# Shaping an antibody interface against RelE

The target was RelE, a bacterial toxin from a toxin–antitoxin addiction module. The site covered a lysine-rich helix, the strand leading into it, and neighboring surfaces with hydrophobic side chains. The binder was an antibody Fv with a heavy chain (HC) and a light chain (LC). All structures and binding outcomes here were computed, and none came from measurement.

Target sequence: MGYKLSIEKPALKTLKKIPKPYKQKIIETINMLKDNPKPLGAKKLVGRDGWRIRINDYRIIYITKESISTILVISIGHRKNIYRH

Starting design: VH: QVQLVESGGGVVRPGRSLRLSCAASGFIISDYSTNWVRQAPGKGLEWVAYIIKYGLRQYYRDSVKGRFTISRDDSKNTLYLQMNSLRTEDTAVYYCARDGSSDIYNLDSIGTFDVWGLGTTVTVSS VL: DIVMTQSPLSLSVTPGEPASISCRSSQSFFDNNGNNDPDWYLQKPGHSPQLLIYLSSNRASGVPDRFSGSGSGTEYTLKISRVEAEDVGVYYCMQLYYYTRTFGQGTKLEIK

The two are predicted to dock like this:
Amino acid sequence: MGYKLSIEKPALKTLKKIPKPYKQKIIETINMLKDNPKPLGAKKLVGRDGWRIRINDYRIIYITKESISTILVISIGHRKNIYRH
Amino acid sequence: QVQLVESGGGVVRPGRSLRLSCAASGFIISDYSTNWVRQAPGKGLEWVAYIIKYGLRQYYRDSVKGRFTISRDDSKNTLYLQMNSLRTEDTAVYYCARDGSSDIYNLDSIGTFDVWGLGTTVTVSS
Amino acid sequence: DIVMTQSPLSLSVTPGEPASISCRSSQSFFDNNGNNDPDWYLQKPGHSPQLLIYLSSNRASGVPDRFSGSGSGTEYTLKISRVEAEDVGVYYCMQLYYYTRTFGQGTKLEIK
Repeated sequence: MGYKLSIEKPALKTLKKIPKPYKQKIIETINMLKDNPKPLGAKKLVGRDGWRIRINDYRIIYITKESISTILVISIGHRKNIYRH
Repeated sequence: QVQLVESGGGVVRPGRSLRLSCAASGFIISDYSTNWVRQAPGKGLEWVAYIIKYGLRQYYRDSVKGRFTISRDDSKNTLYLQMNSLRTEDTAVYYCARDGSSDIYNLDSIGTFDVWGLGTTVTVSS
Repeated sequence: DIVMTQSPLSLSVTPGEPASISCRSSQSFFDNNGNNDPDWYLQKPGHSPQLLIYLSSNRASGVPDRFSGSGSGTEYTLKISRVEAEDVGVYYCMQLYYYTRTFGQGTKLEIK
């Protein structure tokens, strides 16, 4: 059984603004999480619940809830924006 | 046709409880994130609570956290707001509101609060 | 706590003339290049609110093209190129900021 996919609205709005070649790769990766929520290249976040996947210069942050077979994408961001302080 | 209809409002004294209902028709409520938004008499709009698609997370404004509980009964296609320990400042018209689609393959309708109910009035007074 | 500040709070417009409403956020949404990208709503007298503009500049379905949105960073503007009688009501900007949704205080538009 696949996982259900949920995505926070801010992440979805960011995805809409990403250029098409990268947007498509990000969409395909998010969709693959429904079949395998911890694919090769996913890394557990340090000091908090959740996972990170990198696609070119973008990062996808998500959490999984095994008990209800659901994935929540929390954020999608460009590396330069995420690392700015 | 997509519709949201609230019910359960009324007049109650401070400290009492009410449960609001929001019946959805024309769409499957579990496929969307859904919200409660309120408007005090003569005042602006104020977001109250939101439950994400499939119900993994619920979020609340700080002033209602611990007193209000948002929930959904997917078999009844209905959103709820349980309001406990009501205060006079909770007096408002309460709207339920649907977020736009979260389909990653269709990003043309992703607005927030894209469908609103008609509202139900809650009055908290001594 | 994020605060969305609208200006003006009230305006009176002659039919056919333009109107402009601004919205400023007290905090930048850093994860989105510092762009807050608010949504805009109209509440007509006696009605529920309705979505006009999402993600700063995208018109919702059925919204006339005389409505447009623009801006960047923390400052955004809703423009109506030619005000019509049906545009009367209260306009709100709203920003998603992590877990919260915050409205501006509203701008009442009236016909002169």

Numbering runs sequentially along each chain rather than by an antibody convention. Binder residues carry HC or LC, and residues without a prefix belong to RelE. Each variant was compared with the parent, meaning the best design up to that point.

## Around E8, K9 and K17

HC I52Y, in CDR-H2, was far inferior to the starting design by the score. The isoleucine had rested against E8 and L72, whereas the tyrosine variant could not be placed reliably on RelE. The ring may have been too bulky for that space.

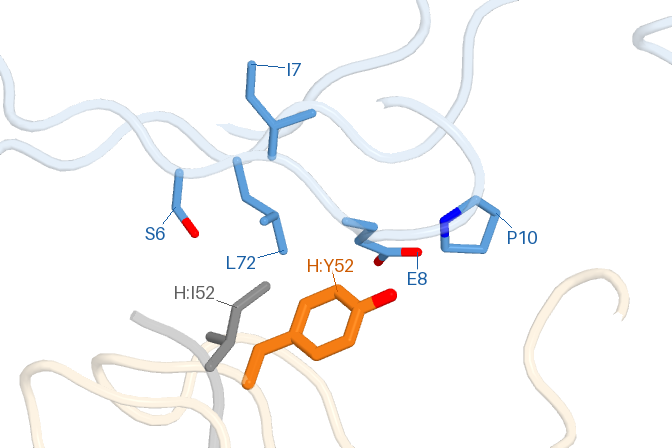
HC I52Y is shown near S6, E8 and L72, with the old side chain gray, the new one orange and target residues blue. Dashes in these pictures mark polar contacts in a single prediction; the text follows the consensus of the predictions, so the two can differ.

LC D37R, in CDR-L1, also scored as far inferior. The aspartate had formed a salt bridge with K17, and with arginine no dependable binding orientation emerged. Facing a lysine with another positive charge plausibly turned attraction into repulsion.

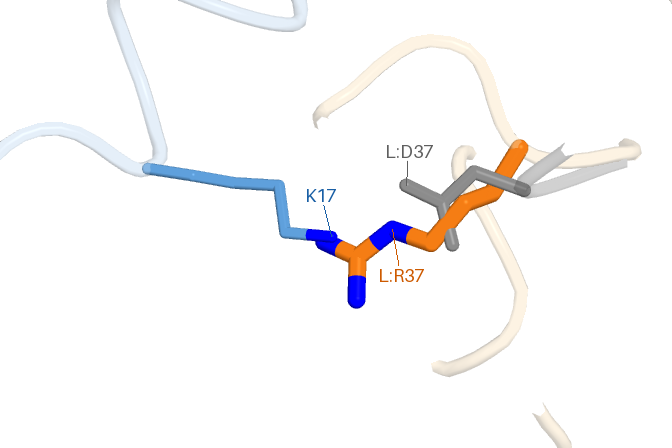
LC D37R is shown beside K17, with the variant laid onto the parent's pose.

HC T112E, in CDR-H3, was superior by the score and became the parent. Threonine had only grazed K9 and K13, but glutamate lay against K9 and formed a salt bridge with it. That pairing apparently outweighed losses elsewhere, including a backbone hydrogen bond between HC K53 and S6.

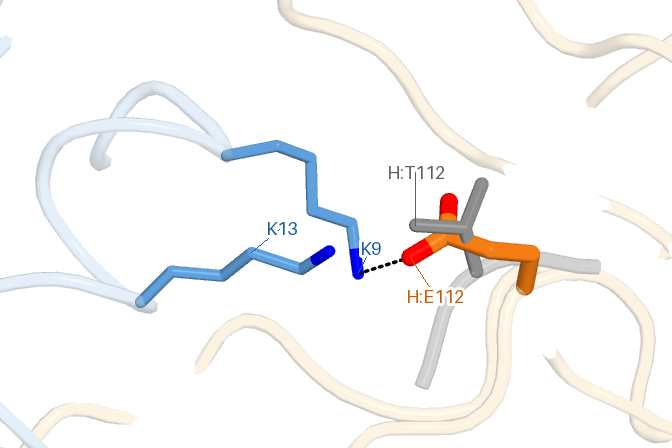
HC T112E is shown with K9 and K13.

## The strand edge and the helical face

Combining HC I52T, HC S101R and LC Y99H gave an inferior score. HC I52 had fitted against S6 and E8, and LC Y99 against E8 and P10, while their smaller replacements hardly reached RelE. HC R101, like the serine before it, only skimmed K9. Lost packing was a likely cost, though no single substitution could be blamed.

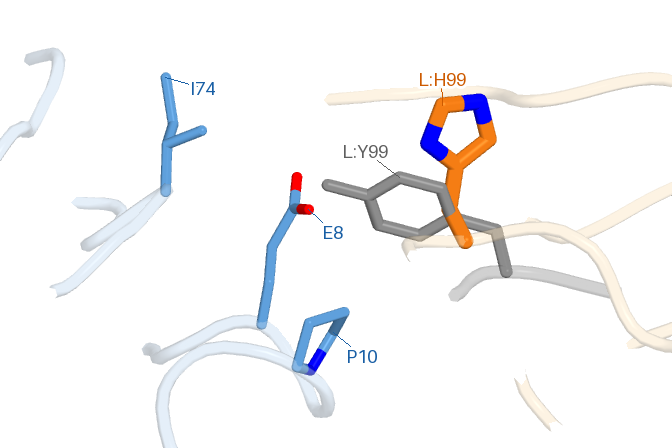
LC Y99H is shown with E8, P10 and I74.

The variant with HC I52L, HC K53A and HC D99E was inferior too. Leucine touched E8 and L72 instead of S6 and E8, and alanine gave up most of the lysine's contact with S6. HC E99 met K9 without the aspartate's salt bridge, a reminder that keeping a charge does not guarantee keeping its geometry.

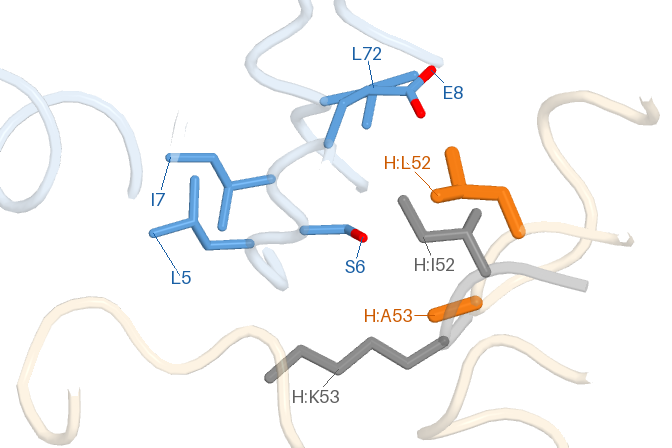
HC I52L and HC K53A are shown near S6, E8 and L72.

Pairing HC I52T with HC L107I proved inferior by the score. Threonine exchanged S6 and E8 for L72, while the CDR-H3 isoleucine kept L12 and K16 but lost L15. Every replacement of HC I52 so far had accompanied a decline, which made it the stronger suspect.

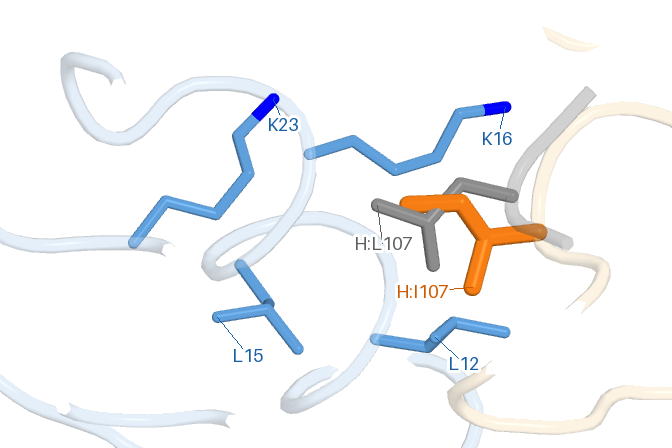
HC L107I is shown among L12, L15, K16 and K23.

Together, HC R57S, HC Y105K and LC D37Y were far inferior to the parent. Salt bridges from HC R57 to E8 and from LC D37 to K17 disappeared, as did the hold of HC Y105 on I27 and N31. LC Y37 settled against K13, K16 and K17, but the antibody shifted, and the new contacts apparently could not repay the losses.

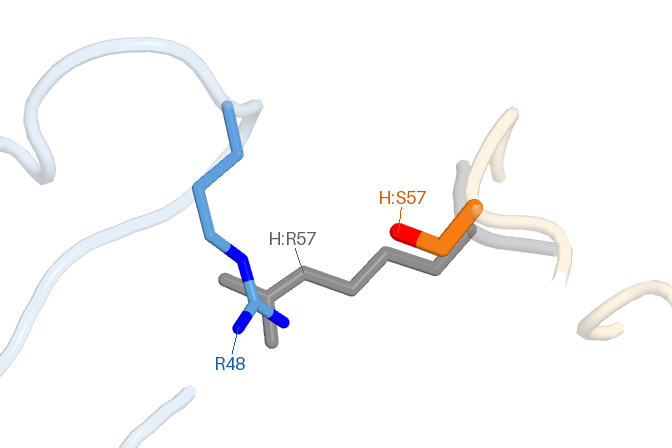
HC R57S is shown near R48, with the parent laid onto the variant's pose.

## Where both chains meet K9

HC S33D with LC R101Y was superior by the score, and both were carried forward. The CDR-H1 serine had lacked a lasting contact, whereas aspartate formed a salt bridge with K9. In CDR-L3, an arginine that scarcely met K9 gave way to a tyrosine that leaned on it and hydrogen-bonded to it. Either change could have made this lysine's surroundings more hospitable.

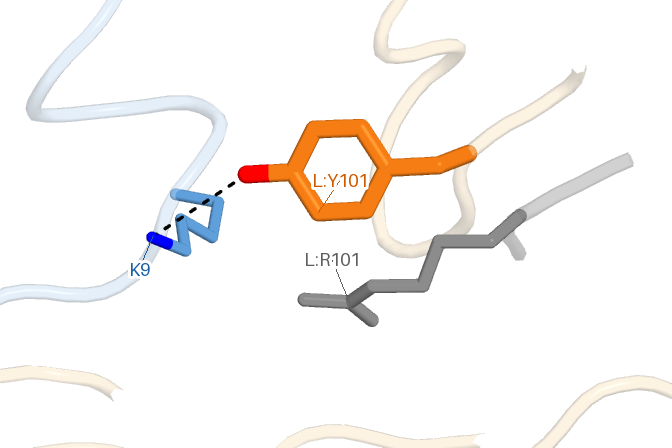
LC R101Y is shown beside K9.

LC T100S plus the reversion LC Y101R scored as inferior. Neither residue at LC position 100 engaged RelE steadily, while the returning arginine lost the tyrosine's packing and hydrogen bond with K9. This suggested that a ring suited the lysine better than a second positive charge did.

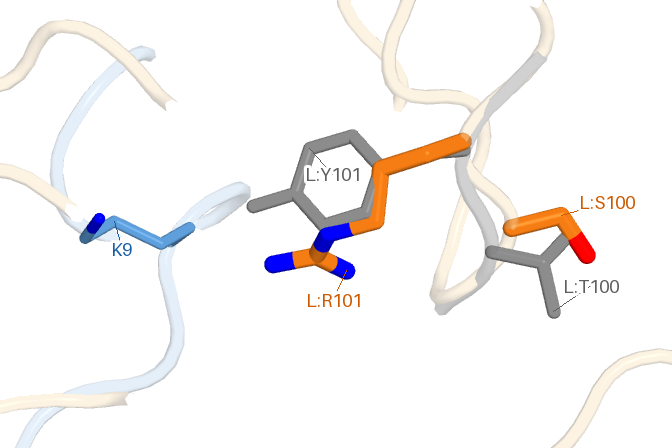
LC Y101R and LC T100S are shown with K9, with the parent laid onto the variant's pose.

## CDR-H3 and the surrounding loops

HC R57D, HC L107T and LC Y98R together left the score about level, so the parent stayed. HC position 57 traded its salt bridge with E8 for one with K65, while bringing a negative charge close to E8. Threonine lost the leucine's contacts with L15 and K16, and LC position 98 remained marginal. Gains and losses may have canceled.

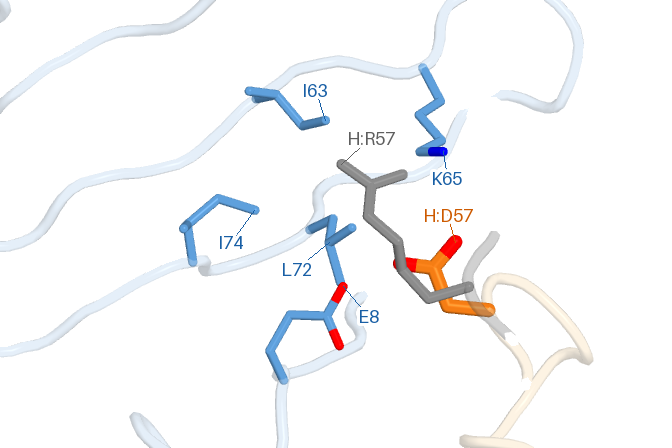
HC R57D is shown near E8, K65 and L72.

HC Y105W with LC L96D was far inferior by the score. Tryptophan still covered I27 and N31 but lacked the hydrogen bond to N31. LC D96 gained a salt bridge with K13 in place of leucine's packing against K9 and K13, and HC D33 lost its bridge to K9. Lysine has a long hydrocarbon stem, and leucine may have served those stems better than an acid could.

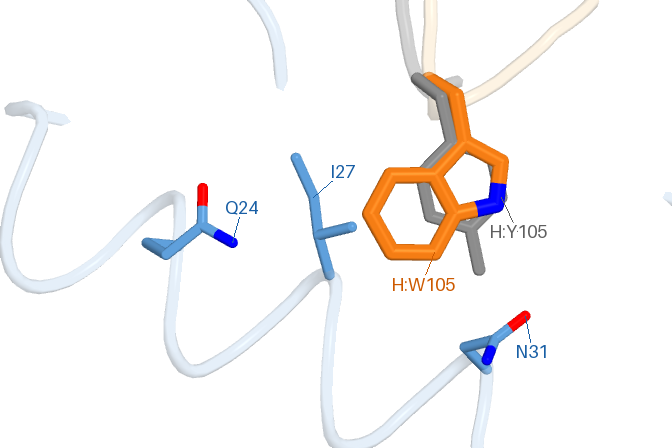
HC Y105W is shown with Q24, I27 and N31.

An inferior score followed HC I104Y, HC D108N and LC L96E. Where isoleucine had touched I27, tyrosine reached L5, S6, I7 and L12. HC N108 reduced a salt bridge with K23 to a hydrogen bond, and LC E96 paired with K13. The antibody moved, and an acid at LC position 96 again coincided with loss of the bridge between HC D33 and K9.

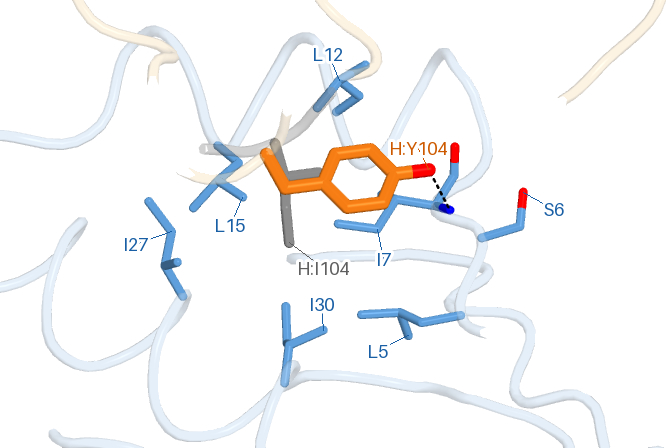
HC I104Y is shown among L5, I7, L12 and I27.

LC N33Q was comparable to the parent by the score and was not kept. Asparagine had only brushed R84, and the longer glutamine reached H78 with no evident benefit.

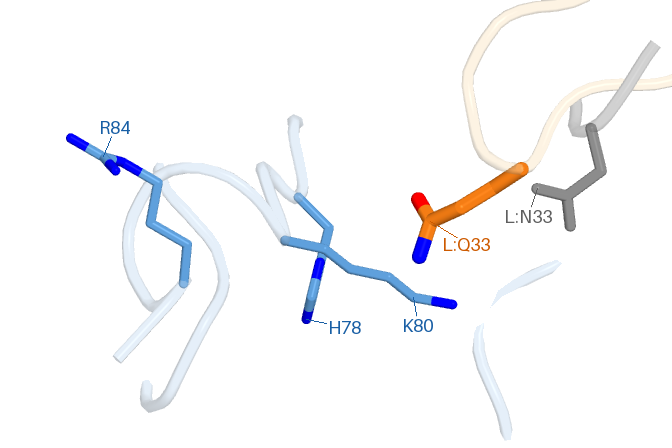
LC N33Q is shown near H78, K80 and R84.

With HC S102M and HC Y105G, the score was essentially unchanged, and the parent remained. Serine had hardly met L12, and methionine found no stable partner. Glycine surrendered the tyrosine's packing against I27 and N31 along with its hydrogen bond. New contacts from HC K53 and HC I104 to L5 may have compensated.

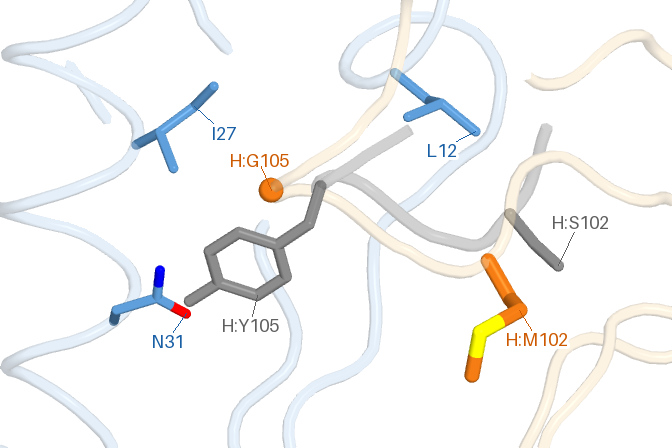
HC Y105G and HC S102M are shown with L12, I27 and N31.

HC L107Q alone was neither superior nor inferior, and was set aside. Leucine's contacts with L15 and K16 gave way to glancing ones with K20, K23 and Q24, and HC D108 lost its salt bridge. The contacts did not clearly explain why this cost so little.

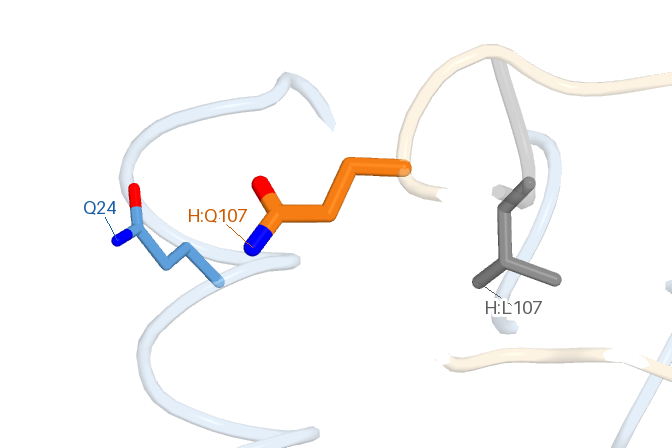
HC L107Q is shown near Q24, with the parent laid onto the variant's pose.

## The side chains flanking E8 and K9

The combination of HC D33L, HC R57N and LC Y101W was superior by the score and became the parent. Leucine dropped the salt bridge with K9 but lay against both K9 and L12. Asparagine hydrogen-bonded to E8, replacing the arginine's salt bridge and packing. Tryptophan stayed against K9 without the tyrosine's hydrogen bond. A more hydrophobic wall along the lysine's stem may have helped, although the three effects could not be separated.

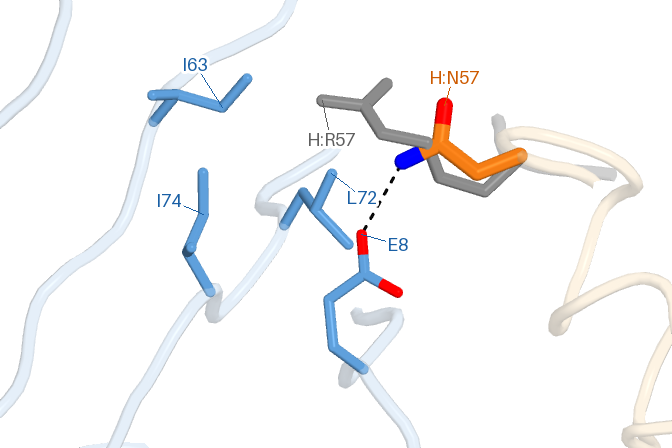
HC R57N is shown with E8, I63, L72 and I74.

LC Y98G with LC W101R scored as inferior. Glycine lost the tyrosine's contact with H85, and arginine hardly reached K9, where tryptophan had packed. Both losses could have mattered, and the second echoed the earlier return to arginine.

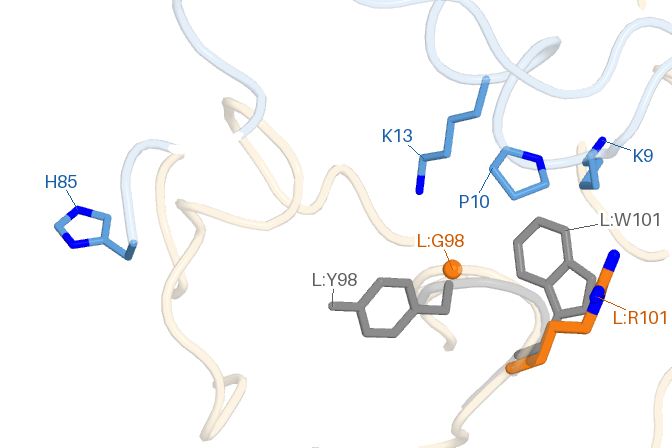
LC Y98G and LC W101R are shown with K9, P10, K13 and H85.

HC Y59F, in CDR-H2, was inferior by the score. Tyrosine had pressed against E8 and hydrogen-bonded to it, while phenylalanine kept only a faint contact. Since the two differ by just a hydroxyl, that bond probably helped hold the ring in place.

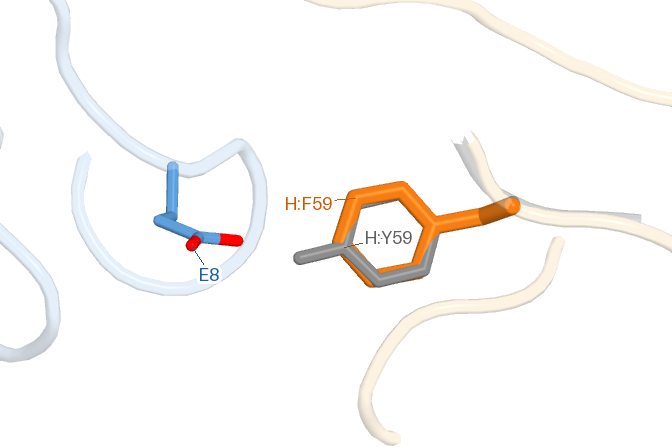
HC Y59F is shown beside E8.

## The whole interface

The best design overall carried HC S33L, HC R57N, HC T112E and LC R101W relative to the start. It was far superior to the start by the score, and its interface was predicted with confidence.

Best design: VH: QVQLVESGGGVVRPGRSLRLSCAASGFIISDYLTNWVRQAPGKGLEWVAYIIKYGLNQYYRDSVKGRFTISRDDSKNTLYLQMNSLRTEDTAVYYCARDGSSDIYNLDSIGEFDVWGLGTTVTVSS VL: DIVMTQSPLSLSVTPGEPASISCRSSQSFFDNNGNNDPDWYLQKPGHSPQLLIYLSSNRASGVPDRFSGSGSGTEYTLKISRVEAEDVGVYYCMQLYYYTWTFGQGTKLEIK

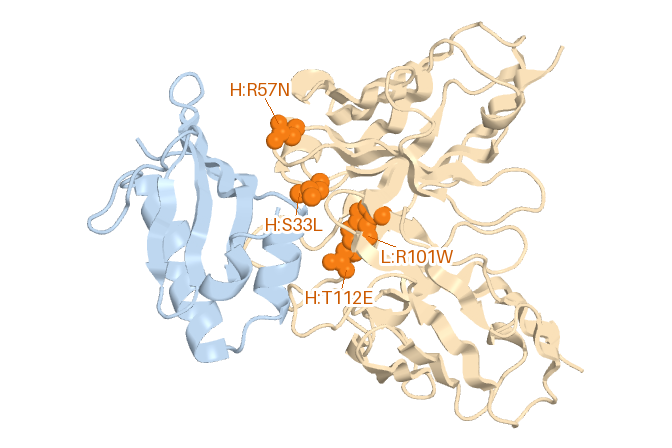
The whole complex is shown with RelE pale blue, the binder pale orange and side chains that differ from the start as orange spheres.

The predictions favored a binder that accommodated both parts of K9, with the acids HC D99 and HC E112 meeting its charge, and HC L33, HC Y50, LC L96 and LC W101 packed around it. Of the retained substitutions, only HC T112E was tested alone. At E8, the favored partners were hydrogen-bond donors, most clearly HC Y59, alongside HC N57. The predictions also preferred isoleucine at HC position 52 and an acid at LC position 37, facing K17.

HC positions 105 and 107 and LC position 33 tolerated some changes with little effect on predicted binding. The choices to avoid were a bulky ring at HC position 52, a positive charge at LC position 37 and loss of the HC Y59 hydroxyl. On the less direct evidence of combined substitutions, the predictions also disfavored arginine at LC position 101 and acids at LC position 96, even when those acids gained a salt bridge.